Researcher: The site on this YCII-related domain-containing protein mixes hydrophobic side chains, lysines and loops with exposed backbone. How can a nanobody cover the greasy parts while satisfying the polar groups beside them?

The target is: MEKWVYAMFIEKTKTYNRLTKAEVEKHVAHLRKLDEAGKLDFCGVFKGYPGVAGMLLLKTDSYEEAEELCKQEPLVIGGYAKYKLKALRVADKENNYLFGN

The starting nanobody, numbered sequentially along its chain, is: QVQLVESGGGSVQAGGSLRLSCAASGSTSSIFIMAWFRQAPGKGREGVAVIGSDGETLDAVKGRFTISQDNAKNTLYLQMNSLKPEDTAMYYCAASTNPWGGLSLDAGAFDYYWGQGTQVTVSS

Backbone model:
């Protein structure tokens, strides 16, 4: 069975620096909710990637479900961020990193 | 747990220059925002310059002070040019491990780790 995750890149808007501690707390609460629902593989923040705050790896049954979760992100709703969403086919030791098909 | 140690402070005449340094140690990979704040006697701490993990900066002393960092050495710098007596203050290095926050000159915007400070005194 092919295994997919969906990479959400969180891109900063002009208003990103207006984020308050309260808005960041809403973002973190949303991350916990995704994780508790089994929809988050992991997330991270970048160093040295201009204009991109971080990335979430979403475990959903479809790209469309992942995109609906992206729209619910508090940073996106508040206009602090936009997103780009990419489907990512999992390559790991179980499928020999997709080599030798 | 982040420790910050400032250096480079001192006395200088108006028009002079100083370069402040801040060495970070401990859990430095967790640092996403670094900043310089200053506090003059009888006043609150005010933001001087902030730098984020993507290289964006925010500053309050445009044209005279420049924030930069050396990621390989976990060191933050403040280049201070054309110093004036009103720049006299205790200068503090600050670091935030809050990965999702934006840049702010407000000392209360984040839970910062703070250095002990280095004194800058500018005489006329």
């Amino acid at each position: 069975m092919e295994k997919w995750v969906y990479a959400m890149f969180i891109e900063k808007t002009k208003t990103y620096n207006r984020l308050t501690k309260a808005e960041v707390e809403k973002h973190v609460a949303h991350l916990r909710k995704l994780d508790e629902a089994g929809k988050l593989d992991f997330c991270g923040v970048f160093k040295g990637y201009p204009g991109v705050a971080g990335m979430l790896l979403l475990k959903t049954d479809s790209y469309e479900e992942a995109e609906e979760l992206c729209k619910q992100e508090p940073l996106v709703i508040g206009g602090y961020a936009k997103y780009k969403l990419k489907a990512l086919r999992v390559a790991d030791k179980e499928n020999n990193y997709l080599f030798g098909n | 747990q982040v420790q910050l140690v400032e250096s480079g402070g001192g006395s200088v005449q108006a028009g002079g220059s100083l370069r402040l340094s801040c060495a970070a140690s401990g859990s430095t990979s967790s640092i996403f925002i670094m900043a310089w704040f200053r506090q003059a006697p009888g006043k609150g701490r005010e933001g001087v310059a902030v730098i984020g993990s993507d290289g964006e900066t925010l500053d309050a002393v445009k044209g005279r002070f420049t924030i930069s960092q050396d990621n390989a050495k976990n060191t933050l710098y403040l280049q201070m040019n054309s110093l004036k007596p009103e720049d006299t203050a205790m200068y503090y290095c600050a670091a935030s491990t809050n990965p999702w926050g934006g840049l702010s000159l407000d000392a209360g915007a984040f839970d910062y780790y703070w250095g002990q400070g280095t004194q800058v005194t500018v005489s006329s």

Modeller: Every structure and every mutation's effect here is computed, not measured. Initially, Trp100 in CDR3 lies against hydrophobic target residues and His27, while the Leu103 backbone hydrogen-bonds to target Asn17. CDR1 and Ser53 in CDR2 meet the target's Val45–Gly48 loop, and binder Asp54 forms a salt bridge with target Lys12. Each variant is compared with its parent, the best design so far.

Researcher: What does Ser29→Leu/Leu103→Asp do, in CDR1 and CDR3?

Modeller: It is predicted to bind worse, with no reliable pose. In the parent, the Ser29 backbone bonds to target Lys47, and Leu103 rests against target Asn17. Replacing that leucine with a charge may be costly, but either mutation could be responsible.

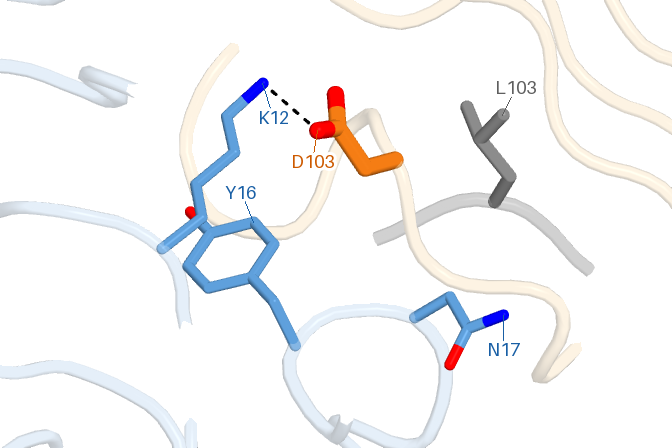
Leu103→Asp is shown with target Lys12, Tyr16 and Asn17, with the old side chain gray, the new one orange and the target's residues blue. Each close-up shows one of several predicted models, with close polar atoms joined by dashes; a bond that most other predictions lack is treated as absent in the text.

Researcher: And Leu103→Asn alone?

Modeller: It ranks lower, and its placement is uncertain. Asparagine is near leucine in size but polar, so leucine's nonpolar surface against target Asn17 may matter alongside the backbone bond.

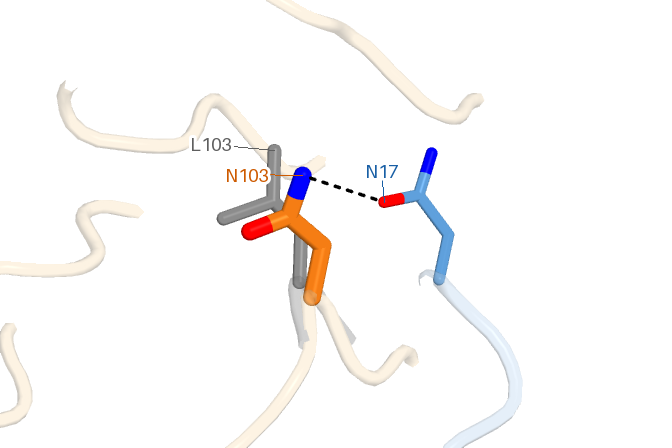
Leu103→Asn is shown beside target Asn17.

Researcher: What about Ser53→Phe/Ala109→Arg, in CDR2 and CDR3?

Modeller: The pair is predicted to be beneficial and becomes the parent. Phe53 gives up serine's hydrogen bond to the backbone of target Phe46, but lies across Val45, Phe46 and Lys47, keeping the backbone bond to Gly48. Ala109 only grazed target Lys21, whereas arginine's long, donor-rich side chain reaches the backbone of target Asn17 and Leu19. Binder Asp54, Glu56 and framework Asn71 also gain contacts, while CDR1 loses some. Both mutations look chemically apt, and their shares cannot be separated.

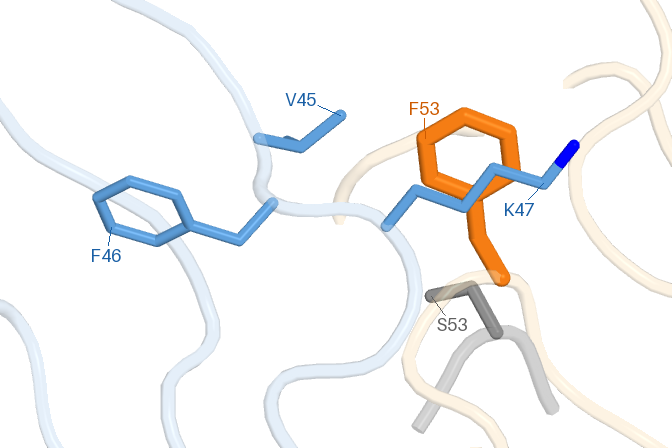
Ser53→Phe is shown with target Val45, Phe46 and Lys47.

Researcher: How does Asn98→Leu fare in CDR3?

Modeller: It is predicted to be strongly deleterious, leaving no dependable pose. Asn98 only brushes target Val24, so its contacts do not explain the loss. It may help shape the loop.

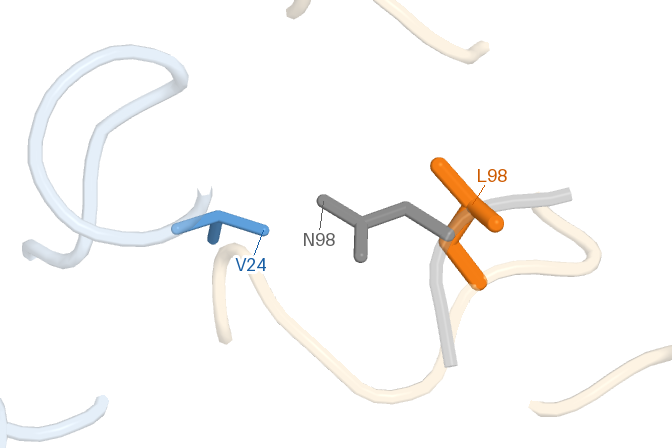
Asn98→Leu is shown near target Val24.

Researcher: And Asp54→Thr in CDR2?

Modeller: That ranks far lower, without a settled binding mode. Asp54 pairs with target Lys12, touches Pro50 and hydrogen-bonds to the backbone of Tyr49 and Gly51. Threonine is uncharged and cannot form the salt bridge, a likely cause of the decline.

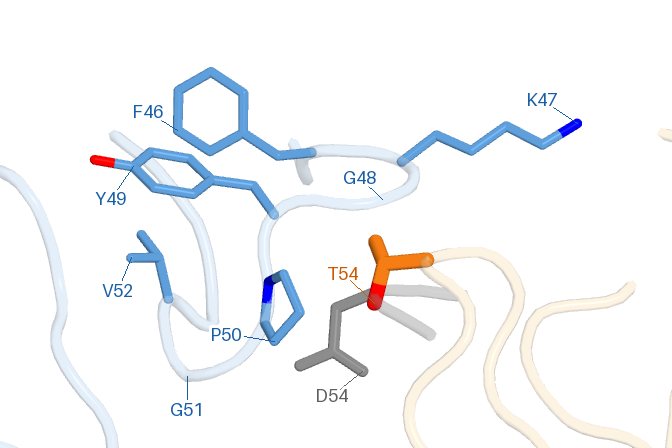
The Asp54→Thr variant is laid onto the parent's pose beside the target's Phe46–Val52 stretch.

Researcher: What happens with Phe53→Leu/Leu103→Ala?

Modeller: The modelled interface deteriorates sharply, and no clear pose emerges. Leucine offers less surface than the ring covering target Val45, Phe46 and Lys47, and alanine removes most of the side chain where the binder's backbone meets target Asn17. Either could account for it.

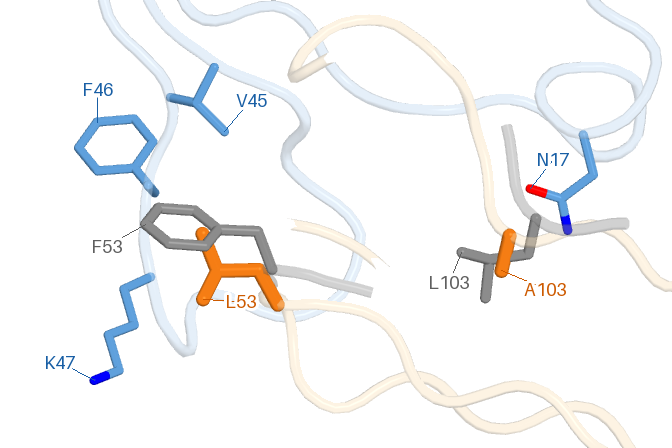
Phe53→Leu/Leu103→Ala is shown with target Asn17, Val45, Phe46 and Lys47.

Researcher: And Leu103→Phe?

Modeller: It is predicted to bind much worse, with the nanobody's position unresolved. In this parent, Leu103 contributes just its backbone bond to target Asn17, which phenylalanine could also make in principle. Since both a ring and an amide fare poorly, I infer that leucine's shape matters as well as its hydrophobicity.

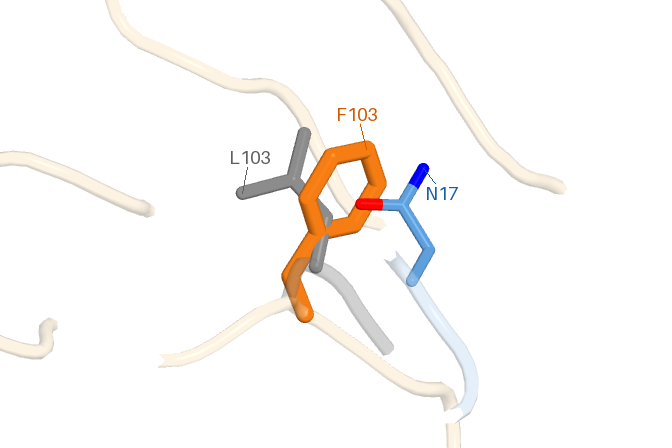
Leu103→Phe is shown beside target Asn17.

Researcher: What of Glu56→Ala/Leu103→Thr, in CDR2 and CDR3?

Modeller: The combination is computed to be highly unfavorable and gives no trustworthy pose. Alanine removes Glu56's salt bridge to target Lys12 and the side chain that rests on Pro50. Threonine alters the already sensitive position facing target Asn17, so the lost charge cannot be singled out.

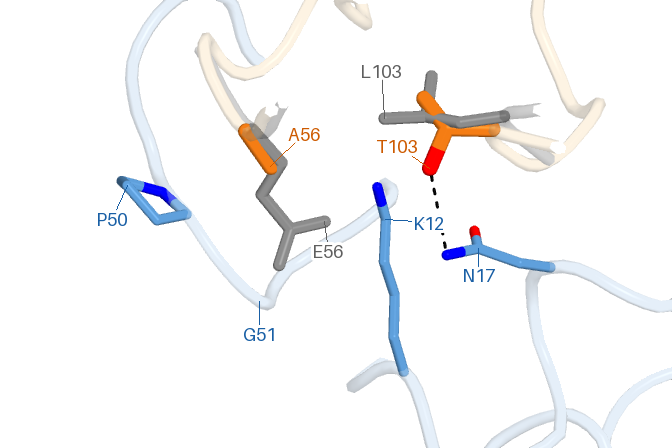
Glu56→Ala/Leu103→Thr is shown with target Lys12, Asn17, Pro50 and Gly51.

Researcher: How about Leu58→Gln, at the end of CDR2?

Modeller: It ranks lower. Both side chains merely skim target Asn17, so the added amide finds no hydrogen bond on the target. The contacts give no clear reason for the drop.

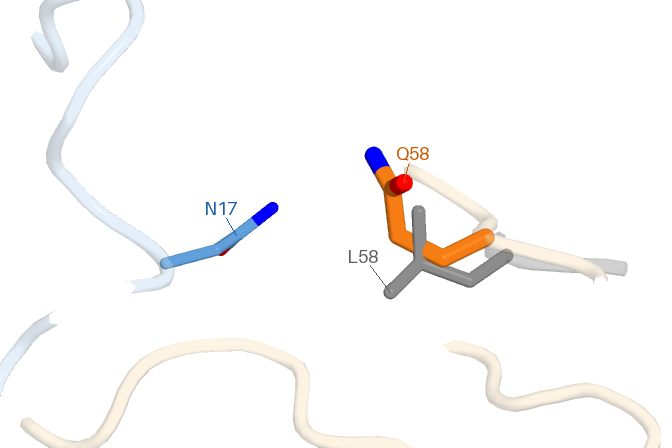
Leu58→Gln is shown near target Asn17.

Researcher: And Gly102→Ile in CDR3?

Modeller: The modelled interface improves, and this variant is carried forward. Glycine made only glancing contact with target Tyr16 and Asn17. Isoleucine nestles against both and against Leu19, plausibly filling vacant space with nonpolar surface. The pose also shifts: CDR1 regains contacts with target Lys47, while Phe53 loses those with target Val45, Phe46 and Gly48.

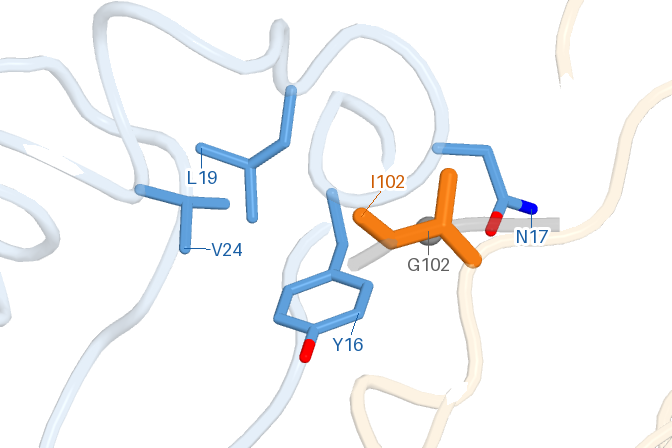
Gly102→Ile is shown with target Tyr16, Asn17, Leu19 and Val24.

Researcher: What does Asp54→Trp do?

Modeller: It is predicted to bind far worse, with no convincing placement. Here Asp54 pairs with target Lys12 and sits against Gly48. Bulky tryptophan and small threonine both remove the charge and both fare badly, which suggests that the carboxylate matters.

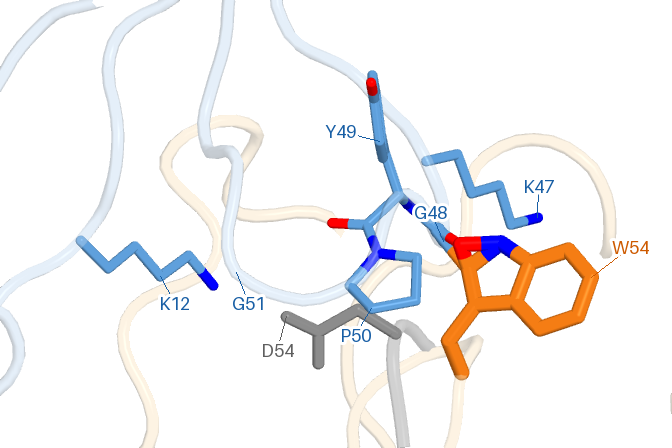
Asp54→Trp is shown with target Lys12 and the Lys47–Gly51 stretch.

Researcher: And Thr57→Lys/Gly101→Ala, in CDR2 and CDR3?

Modeller: Together they are predicted to be severely deleterious. Position 57 has no persistent target contact before or after. Gly101's backbone bond to target Lys12 disappears, and the pose moves, costing Trp100 its backbone bond to target Tyr16 despite some new packing elsewhere. Glycine may permit a turn that alanine resists, though the added lysine could also contribute.

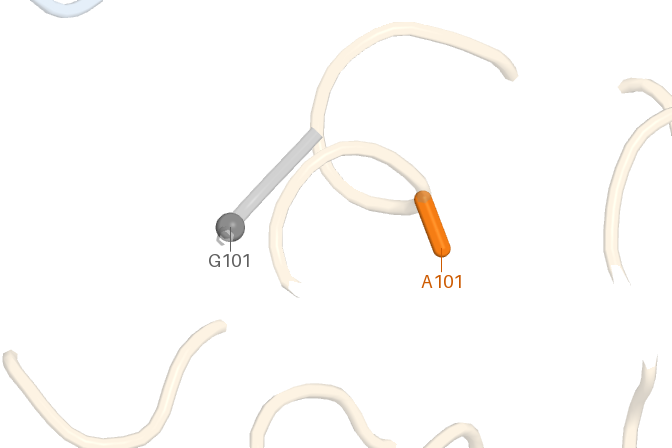
Gly101→Ala is shown with the old binder laid onto the new pose, and no target residue is close enough to be drawn.

Researcher: How does Asn98→Leu fare on the current parent?

Modeller: It ranks lower here too, though less drastically. Neither residue keeps steady contact with the target. Phe53 recovers its contacts with target Val45, Phe46 and Gly48, while CDR1 lets go of Lys47. Any role for Asn98 seems indirect.

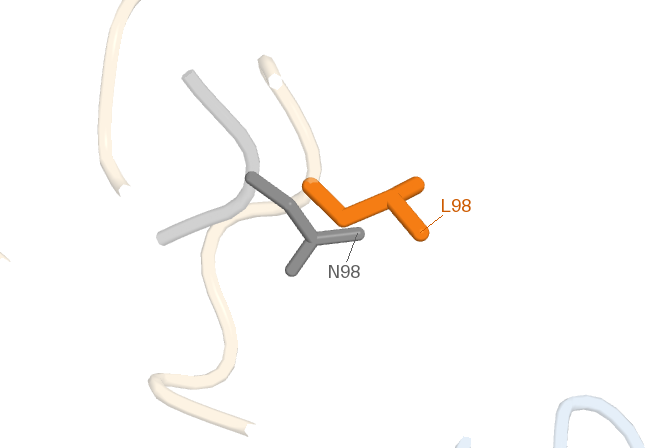
Asn98→Leu is shown with no target residue near enough to be drawn.

Researcher: What about Ser96→Asn, at the base of CDR3?

Modeller: It is computed to be favorable and becomes the parent. Neither serine nor asparagine engages the target consistently. Phe53 regains target Val45, Phe46 and Gly48, and CDR1 releases Lys47. The same exchange accompanies Asn98→Leu with the opposite outcome, so it cannot alone explain the gain. An effect on loop shape is possible.

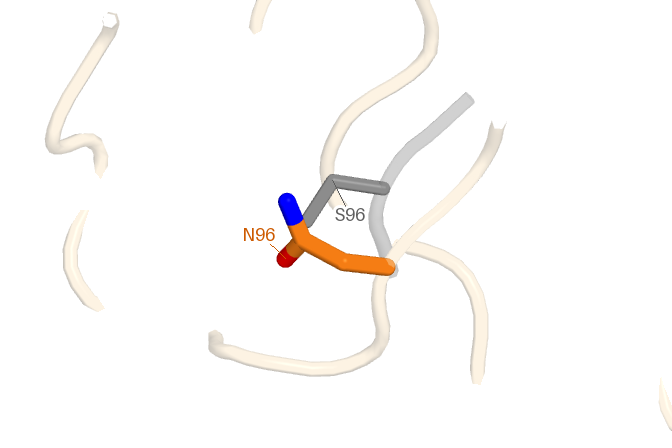
Ser96→Asn is shown, with no target residue close enough to appear.

Researcher: And Arg109→Tyr?

Modeller: It ranks much lower. Arginine hydrogen-bonds to the backbone of target Asn17 and Leu19. Tyrosine bonds to that of Leu19 and Thr20 and leans on Thr20, but misses Asn17. New contacts apparently do not make up for arginine's charge and multiple donors.

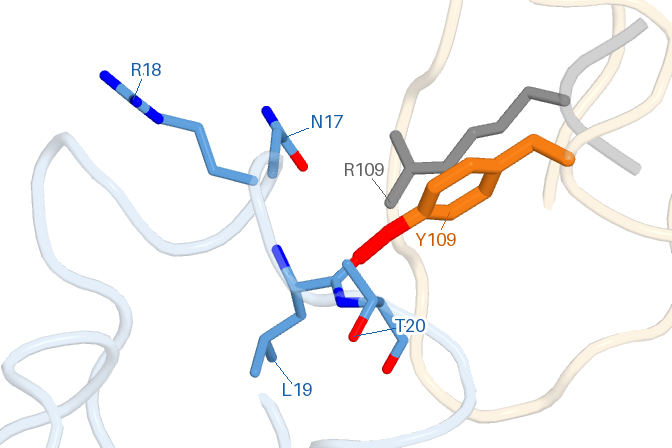
Arg109→Tyr is shown with target Asn17, Arg18, Leu19 and Thr20.

Researcher: What happens with Leu103→Ile/Arg109→Met?

Modeller: The modelled interface deteriorates greatly. Ile103 keeps the backbone bond to target Asn17 and adds packing there. Met109 rests on target Leu19 and Thr20 but loses both of arginine's bonds, while Phe53 again cedes contacts and CDR1 returns to target Lys47. Given the tyrosine result, losing arginine is a plausible cause, although isoleucine may share the blame.

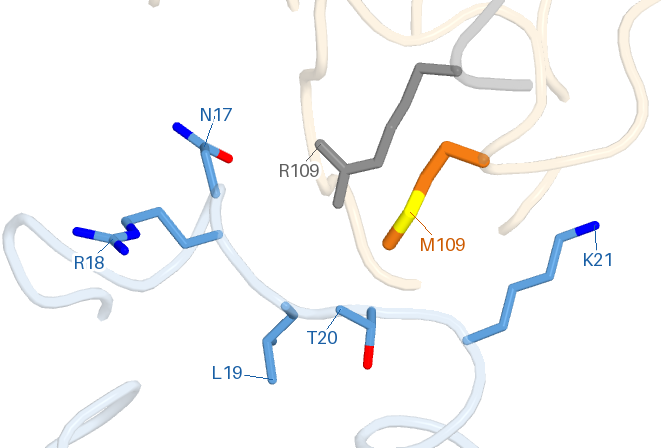
Arg109→Met is shown with target Asn17, Arg18, Leu19, Thr20 and Lys21.

Researcher: Which design ranks highest overall?

Modeller: The one carrying Ser53→Phe/Ser96→Asn/Gly102→Ile/Ala109→Arg. It is predicted to bind far better than the starting nanobody, with a confidently modelled interface.

Its sequence is: QVQLVESGGGSVQAGGSLRLSCAASGSTSSIFIMAWFRQAPGKGREGVAVIGFDGETLDAVKGRFTISQDNAKNTLYLQMNSLKPEDTAMYYCAANTNPWGILSLDAGRFDYYWGQGTQVTVSS

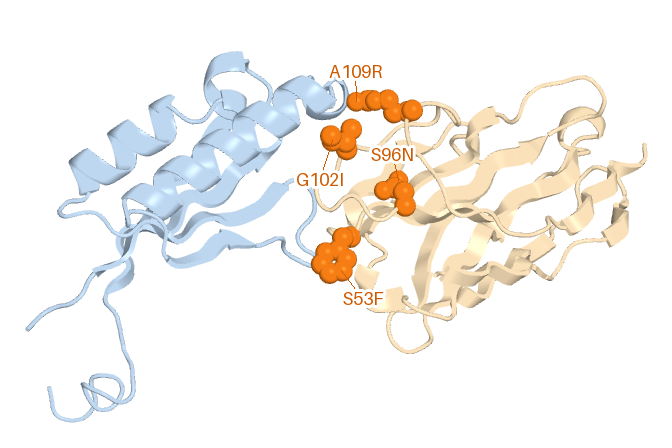
The final complex is shown with the target pale blue, the binder pale orange and the side chains that differ from the start as orange spheres.

Researcher: So what does this target want from a binder?

Modeller: The predictions favor hydrophobic packing on two patches, flanked by specific polar contacts. On one, binder Phe53 covers target Val45, Phe46 and Lys47, helped by binder Phe32 and Asn71. On the other, binder Ile102 meets target Tyr16, Asn17 and Leu19, while Trp100, which no variant changes, lies against target Val24, His27 and Val28.

Target Lys12 is best met by an acid at binder position 54, with Glu56 as a further partner, and the backbone of target Asn17 and Leu19 by arginine at 109. Binder residues 100, 101 and 103 bond through their own backbone, so CDR3 shape probably matters too. The predictions favor asparagine at 96 and keeping Leu58, Asn98, Leu103 and, less certainly, Gly101. They disfavor removing the charge at 54 or 109, placing an amide or aromatic ring at 103, and assuming that a residue with little target contact is free to change.